Reading an antibody interface, edit by edit

The target is a protein of the GYD domain superfamily, possibly a single domain of it. Its sequence is: MGTYVILSTLTDEGRKTIKEKPSRILEVNKELEKMGVKVKEQYALLGPYDFVSIVDAKDNETIMKMSVELGSRGSVQLLTLAGLPVADFVKKIK

The site is mostly helical. It includes a charged stretch with target K21, R24, E27, K30, E31 and K34, the nonpolar L26 and M35, and a second stretch with K65, V68, E69 and R73.

The binder is an antibody Fv with a heavy and a light chain, starting as: VH: EVQLVESGGGLVQPGGSLRLSCEASEINSRNIYMNWVRQAPGKGLEWVSIILSFDFTDYADSVKGRFTISRDNSKNTMYLQMNSLRAEDTAVYYCARQPYLTGFNFWGQGTLVTVSS VL: QSVLTQPPSVSAAPGQKVTISCSGSSSNIGALLISWYQQLPGTAPKLLIYDDDNRPSGIPDRFSGSKSGTSATLGITGLQTGDEADYYCGTLFTDDDAGVFGGGTKLTVL

Predicted complex (target, then binder):
């Protein structure tokens, strides 16, 4: 089980969808859970990215499958960072 | 045009097994999810199972552990293996196509499963 | 038991308007997109409305969908005898299931 930080940028098509049907974001979160990607926290952002999502997934392969699926829709581009909670990082470095 | 044809229904005793098939004219898209939905005689629609991209699957609690959804893309066919059948599984079973943005947009005509002594 | 509640039946005369309600909670209707299905007698269901208010190609504009709070509504104007059917609301991808349907509403055209 791993922790991932996903920074999302909406495409023009994604912005149209969000303007018309903003609850699509929440529907997609539930869909991702069926693909093994659990959204723990999510924020809409100002700046160069539109959303940040903190997710748990079994492994990199699961995240890669999710990324291909979402990216193929043309609504969003993803930048994904693998991570550890800081408390866990501190334990492992000691 | 997408066409979906179910087969494999029939009469079976409680505790028995059946395998349903759903043939589709085109199921090569990975953005298309396939579902089984059932309807008991005189009753409403009940979602049963989904197979997503990369063969992720999910099931209604009432069938979990007894039913298995699978897919053979080389044959454009989805399957529902139904084991340990019960009288309450008696229904018309539909396969239904779900593209990302449009609910269940195509349905087969259904295949009847009757579980009776 | 469905978590989406529909009246068991509605009726109206040809040419009139009817609405069919679908009531739920903030976690399903309030948070998710609603679809509507028509099932003519002896046939498979057919998608009428998706994403709360969008019509697929081939569905006449006398069918409409709307949503407010925890309630969704299918509207049918200019009723025809061929509209006599069962109507289901539904959602995709709840916490538990990849699909949920209301109990269905039988429309009788008198």
């Amino acid at each position: 089980m791993g922790t991932y930080v996903i920074l999302s940028t909406l495409t023009d098509e994604g912005r149209k969808t969000i303007k018309e049907k903003p609850s699509r974001i929440l529907e997609v979160n539930k869909e991702l859970e069926k693909m093994g990607v659990k959204v723990k926290e999510q924020y809409a952002l100002l700046g160069p990215y539109d959303f940040v999502s903190i997710v748990d997934a079994k492994d990199n392969e699961t995240i890669m499958k999710m990324s291909v699926e979402l990216g193929s829709r043309g609504s969003v581009q993803l930048l994904t960072l693998a991570g550890l909670p800081v408390a866990d990082f501190v334990k492992k470095i000691k | 045009e997408v066409q979906l044809v179910e087969s494999g229904g029939g009469l079976v005793q409680p505790g028995g097994s059946l395998r349903l098939s759903c043939e589709a004219s085109e199921i090569n898209s990975r953005n298309i999810y396939m579902n089984w939905v059932r309807q008991a005689p005189g009753k409403g629609l009940e979602w049963v199972s989904i197979i997503l991209s990369f063969d992720f699957t999910d099931y209604a609690d009432s069938v979990k552990g007894r039913f298995t959804i699978s897919r053979d893309n080389s044959k454009n066919t989805m399957y529902l293996q139904m084991n340990s059948l019960r009288a309450e599984d008696t229904a018309v079973y539909y396969c239904a196509r779900q593209p990302y943005l449009t609910g269940f947009n195509f349905w087969g005509q259904g295949t009847l499963v009757t579980v009776s002594s | 038991q469905s978590v989406l509640t529909q009246p068991p039946s509605v009726s109206a005369a040809p040419g009139q308007k009817v609405t069919i309600s679908c009531s739920g909670s903030s976690s399903n209707i309030g948070a998710l997109l609603i679809s509507w299905y028509q099932q003519l007698p002896g046939t498979a269901p057919k998608l009428l409305i998706y994403d709360d208010d969008n019509r697929p190609s081939g569905i006449p504009d006398r069918f409409s969908g709307s949503k407010s709070g925890t309630s969704a509504t299918l509207g049918i104007t200019g009723l025809q005898t061929g509209d006599e059917a069962d109507y289901y609301c539904g959602t995709l991808f709840t916490d538990d299931d990849a699909g949920v349907f209301g109990g269905g509403t039988k429309l009788t055209v008198l």

Numbering runs sequentially along each chain, without an antibody numbering scheme. Binder residues are marked heavy or light. Every structure and binding effect here is a computational prediction, not a measurement. Each round is compared with the baseline, the best design so far.

Round 1 makes light A31P and L33Y. The alanine grazes target S23 and L26, and the leucine rests against target K21 and R24. Which way does predicted affinity move?

Result: It stays about level, and the baseline stands. The proline packs against target L26, while the tyrosine lies along target K21, S23 and R24 and hydrogen-bonds to their backbone. These added contacts bring no clear net gain.

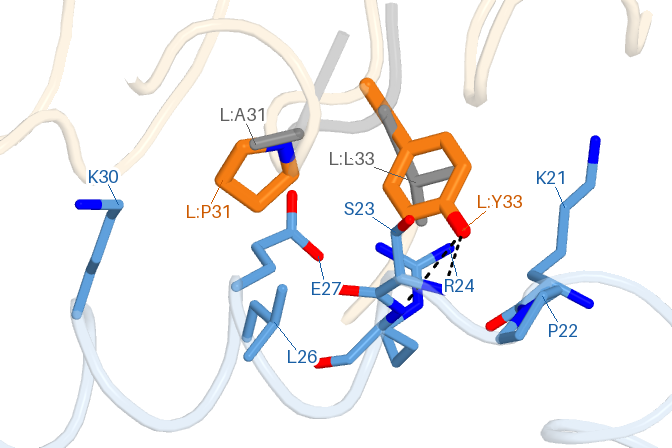
Light L33Y and A31P near target K21, S23, R24 and L26, with old side chains gray, new ones orange and target residues blue. In every panel, a dashed line is a polar contact in that particular model; the text follows the consensus of the predictions, so the two can differ.

Round 2 makes light A31Q alone, replacing the alanine that grazes target S23 and L26. Is the variant predicted to bind more tightly or more loosely?

Result: More tightly, and it becomes the baseline. The glutamine packs against target L26, and light F93 gains contact with target E27. Longer reach may help, but proline also reached L26, so that contact may not be the whole explanation.

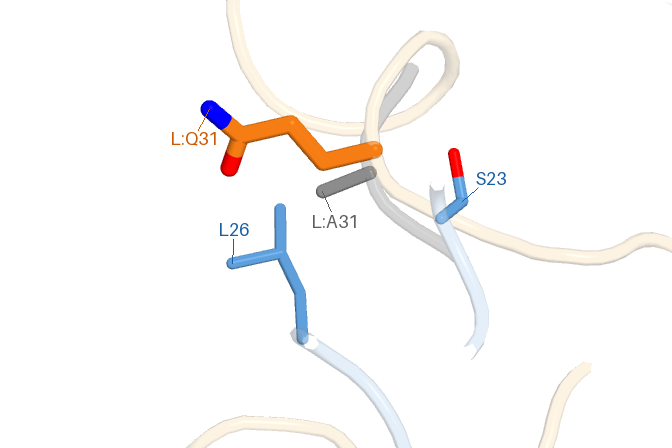
Light A31Q with target S23 and L26.

Round 3 makes heavy L101Y and light L92K. These leucines only brush target R24 and E27, respectively. Do the edits weaken the modelled interaction?

Result: No, it tightens, and both edits carry forward. The lysine packs against target E27 and forms a salt bridge with it, despite the like charge of target R24 nearby. The tyrosine still only brushes R24. Heavy N31 gains hydrogen bonds to target E69 and R73, while light D96 loses one to target K34. The salt bridge is a plausible contributor, though neither edit is tested alone.

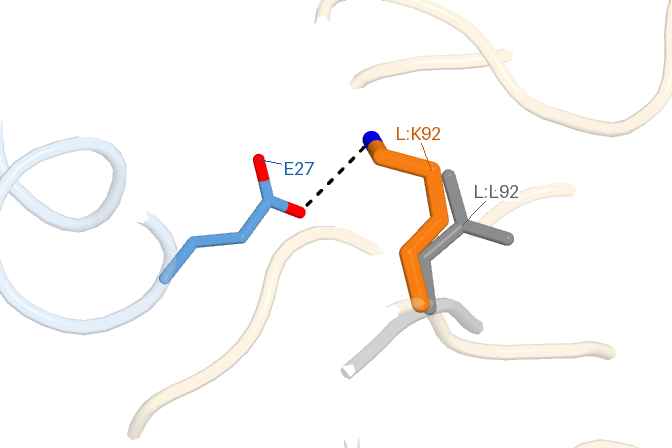
Light L92K with target E27.

Round 4 makes heavy F54Y and light L33I. The phenylalanine sits against target K65 and V68, and the leucine against target K21, S23, R24 and E27. True or false: the edits boost predicted affinity.

Result: False; it falls sharply, and both are dropped. No reliable binding pose emerges, so there are no new contacts to read. An added hydroxyl or a branch nearer the backbone could spoil a close fit, but the cause is unresolved.

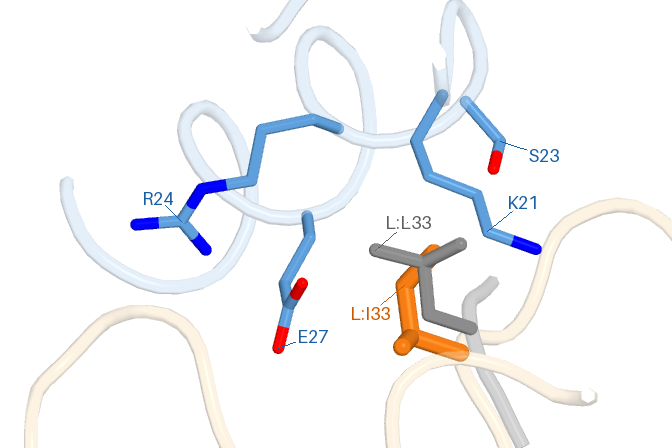
Light L33I with target K21, S23, R24 and E27.

Round 5 makes heavy L52A and Y101H. The leucine lies against target K34, and the tyrosine skims target R24. In which direction does computed affinity go?

Result: Steeply downward, leaving the baseline unchanged. Again the complex has no dependable pose. Alanine may leave a gap beside target K34, but the histidine could also be responsible.

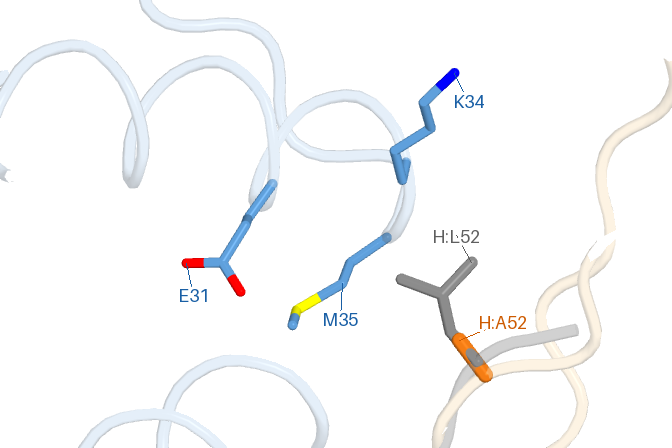
Heavy L52A with target E31, K34 and M35.

Round 6 makes heavy R30I, N31G and Y100G. The arginine touches target V68, the asparagine hydrogen-bonds to target E69, S72 and R73, and the tyrosine packs against R73. Should we expect tighter or looser binding?

Result: Looser, in the prediction, so the edits are discarded. None of the new residues keeps a steady hold on the target. Heavy Y101 picks up target R24, V28 and R73, but light chain contacts with target E27 and K34 are lost. The glycines probably remove useful side chains and may make the loops floppier.

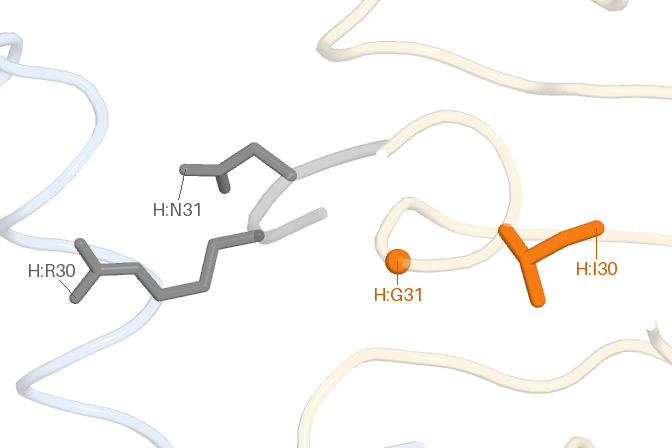
Heavy N31G and R30I, with the old binder laid onto the new pose and no target residue near enough to draw.

Round 7 makes heavy R30K, L52M and Y101P. The old residues touch target V68, K34 and, faintly, R24, respectively. Is the interaction predicted to weaken?

Result: No, it strengthens, and all three edits enter the baseline. The methionine reaches target M35 as well as K34. The lysine has no lasting contact, the proline only skims target R24, and heavy N31 loses some contacts with target E69 and S72. Flexible methionine may fill the nonpolar patch better, although its share cannot be separated from the others.

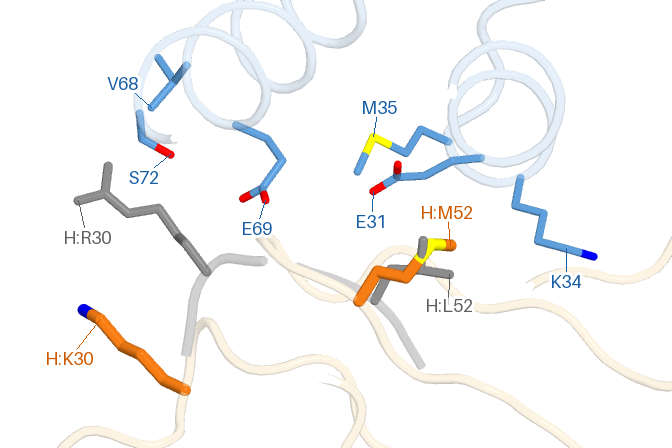
Heavy L52M and R30K with target E31, K34, M35, V68, E69 and S72.

Round 8 makes heavy Y33I and F56L. The tyrosine hydrogen-bonds to target E31 and R73 and packs against E31 and E69. The phenylalanine spans target M35 and K65. True or false: computed affinity rises.

Result: False; it drops a long way, and the baseline stays. The isoleucine hardly reaches target E31, and the leucine keeps M35 but loses K65. Smaller aliphatic side chains apparently cannot replace both the rings' reach and the tyrosine's hydroxyl.

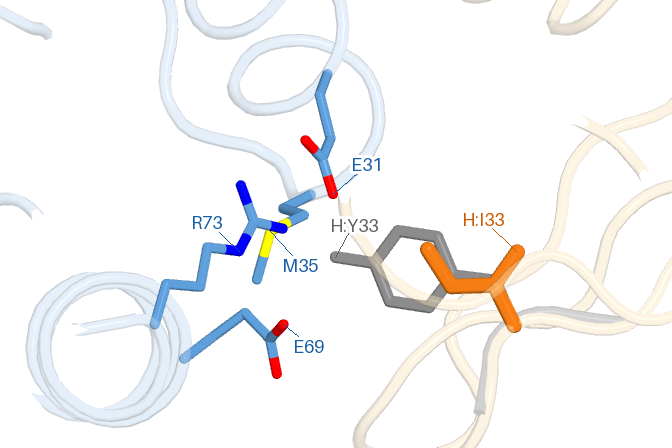
Heavy Y33I with target E31, M35, E69 and R73.

Round 9 makes heavy Y33W and F54N. The tyrosine links target E31, E69 and R73, while the phenylalanine covers target K65 and V68. Where does predicted affinity head?

Result: Far downward, so neither edit is kept. The pose shifts, with the tryptophan touching only target E31 and the asparagine only E69. Losing the tyrosine's hydrogen bonds and the nonpolar cover over V68 may both matter.

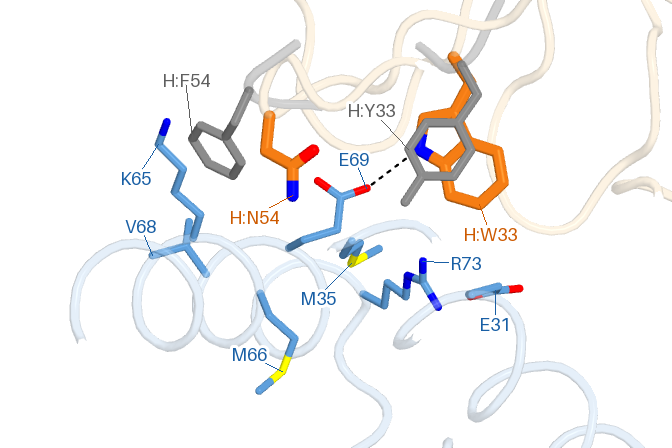
Heavy Y33W and F54N with target E31, K65, V68, E69 and R73.

Round 10 makes heavy F54T and light D51E. The phenylalanine contacts target K65 and V68. The aspartate packs against target K21, makes a backbone hydrogen bond with it and pairs with target R24. Is modelled binding tighter or looser?

Result: Much looser, and the baseline holds. The threonine touches target K65 and E69 but misses V68. The glutamate keeps the hydrogen bond and salt bridge, though not the K21 packing. Losing the ring is a likely cause, since every variant replacing heavy F54 fares badly, but each also carries another edit.

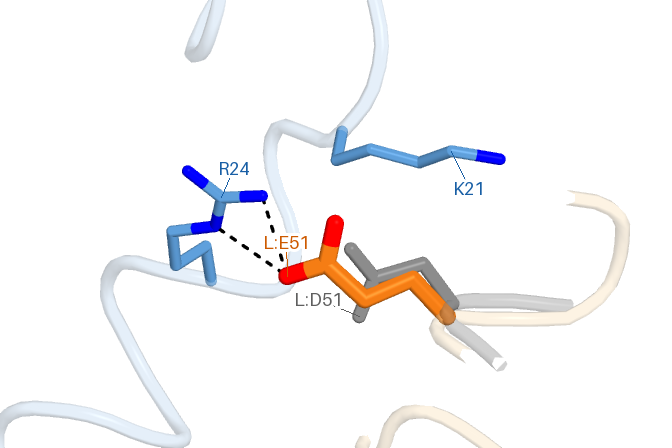
Light D51E with target K21 and R24.

Round 11 makes light L33M and D53L. The leucine lies along target K21, S23 and R24, and the aspartate forms a salt bridge with K21. Do the edits weaken predicted binding?

Result: Yes, and they are set aside. The methionine keeps the same partners, but the new leucine makes no steady contact. Light D51 also loses its hydrogen bond to target K21. This suggests that K21 favors an acidic neighbor, without clearing the methionine.

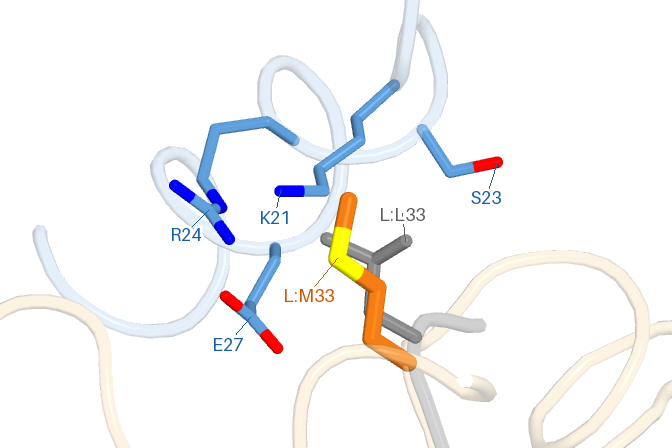
Light L33M with target K21, S23, R24 and E27.

Round 12 makes heavy P101Y and light Q31V. The proline grazes target R24, and the glutamine rests on target L26. True or false: the pair raises expected affinity.

Result: False; predicted affinity declines, and the baseline remains. The tyrosine also just grazes target R24. The valine keeps L26 and adds a backbone hydrogen bond with target S23. The contacts do not explain the loss.

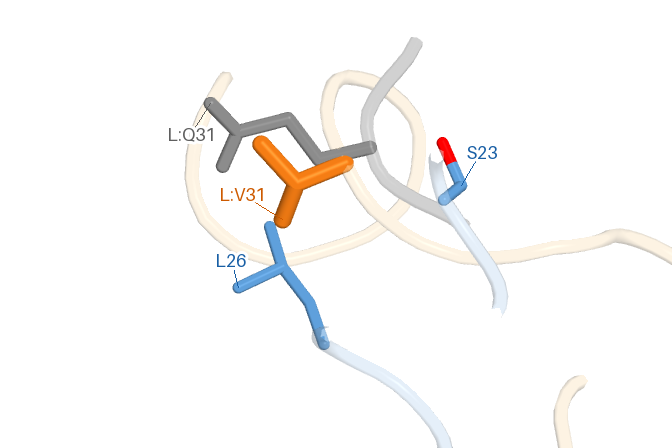
Light Q31V with target S23 and L26.

Round 13 makes light F93A alone. The ring packs against target E27, K30, E31 and K34. Which way does computed affinity shift?

Result: Downward, so the phenylalanine stays. Alanine makes only glancing contact with target K30 and K34. Lysine and glutamate have nonpolar stems beneath their charged tips, and a broad ring probably helps by covering them.

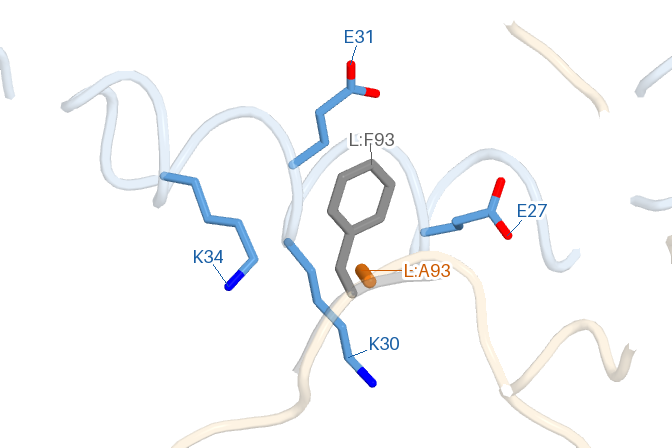
Light F93A with target E27, K30, E31 and K34.

Round 14 makes heavy F56L and D58P. The phenylalanine touches target M35 and K65, and the aspartate packs against target K34 and forms a salt bridge with it. Is the prediction for tighter or looser binding?

Result: Far looser, and both edits are rejected. The leucine again misses target K65. The proline still touches K34 but cannot pair with its charge, and may also distort the loop. Either edit could account for the fall.

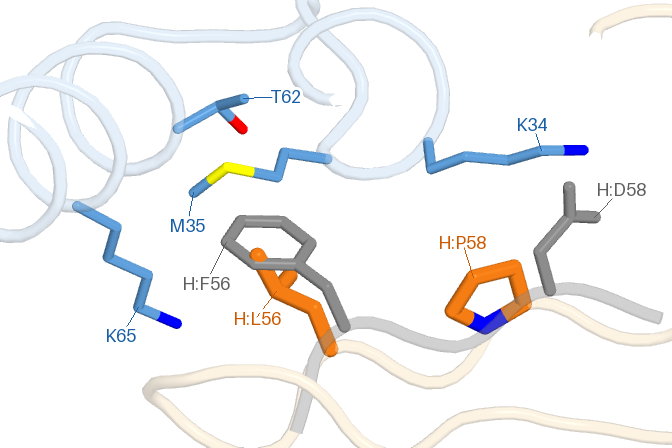
Heavy F56L and D58P with target K34, M35, T62 and K65.

Round 15 makes heavy Y33F and light F93W. The tyrosine hydrogen-bonds to target E31 and R73, and the phenylalanine covers target E27, K30, E31 and K34. Does the modelled interaction weaken?

Result: Yes, so the baseline is retained. The tryptophan keeps the same partners. Heavy F33 packs against target M35 and E69 but has no hydroxyl for hydrogen bonding. That loss seems the likelier cause, although the tryptophan's bulk may contribute.

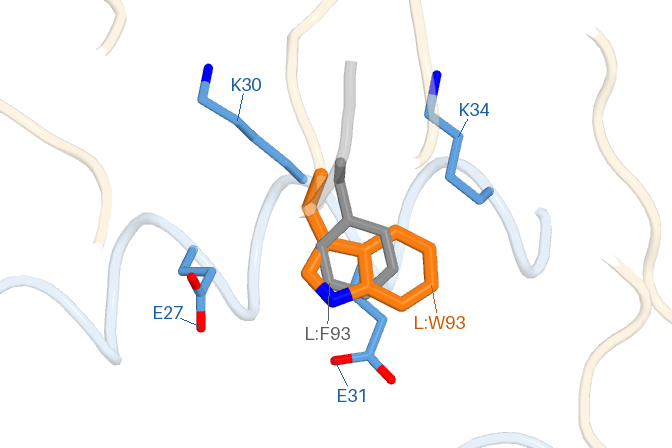
Light F93W with target E27, K30, E31 and K34.

Round 16 makes heavy Y100I alone. The tyrosine hydrogen-bonds to target R24 and packs against target R73. True or false: predicted affinity goes up.

Result: False; it goes down, and the tyrosine stays. Isoleucine keeps the R73 contact but loses the R24 hydrogen bond, and light K92 no longer packs against target E27. A ring with a polar tip appears to suit these arginines better.

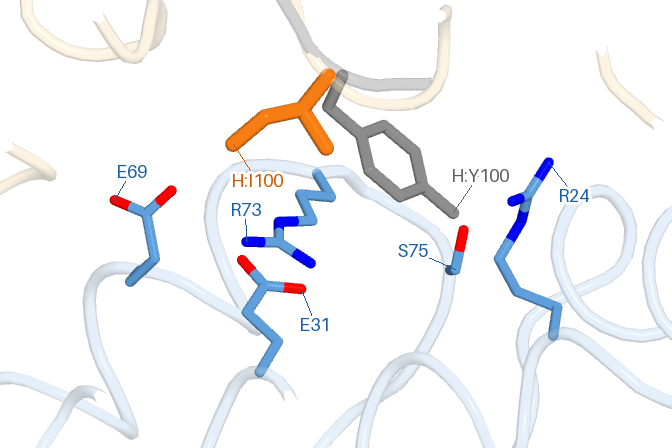
Heavy Y100I with target R24, E31, E69, R73 and S75.

The best design overall comes from round 7 and carries heavy R30K, L52M and L101P with light A31Q and L92K. It is predicted to bind far better than the start, with a well-defined interface. Its sequence is: VH: EVQLVESGGGLVQPGGSLRLSCEASEINSKNIYMNWVRQAPGKGLEWVSIIMSFDFTDYADSVKGRFTISRDNSKNTMYLQMNSLRAEDTAVYYCARQPYPTGFNFWGQGTLVTVSS VL: QSVLTQPPSVSAAPGQKVTISCSGSSSNIGQLLISWYQQLPGTAPKLLIYDDDNRPSGIPDRFSGSKSGTSATLGITGLQTGDEADYYCGTKFTDDDAGVFGGGTKLTVL

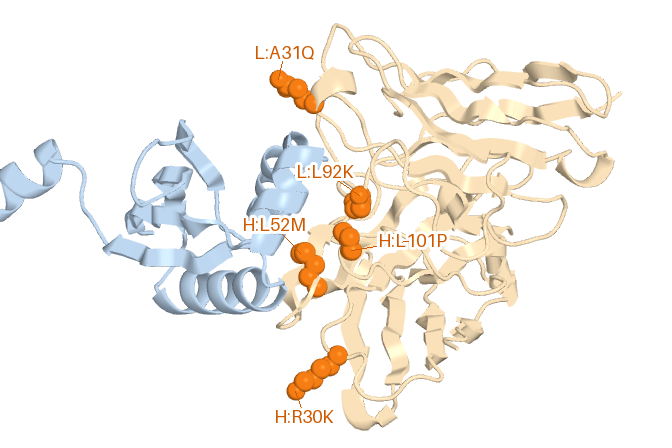
The whole final complex, with the target pale blue, the binder pale orange and side chains that differ from the start as orange spheres.

For this target, the predictions favor aromatic side chains over the stems of charged residues. Single edits support light F93 across target E27, K30, E31 and K34, and heavy Y100 between target R24 and R73. Combined edits point to heavy Y33, with its hydroxyl for target E31 and R73, and to heavy F54 and F56 over target K65, V68 and M35.

Around these rings, the predictions favor glutamine at light 31 beside target L26. With less certainty, they favor methionine at heavy 52 by target K34 and M35, leucine at light 33, and complementary charges: light D51 for target R24, light D53 for K21, light K92 for E27 and heavy D58 for K34. They argue against shrinking the rings, removing the tyrosine hydroxyls or giving up salt bridges, and against assuming that extra contacts alone make a better design.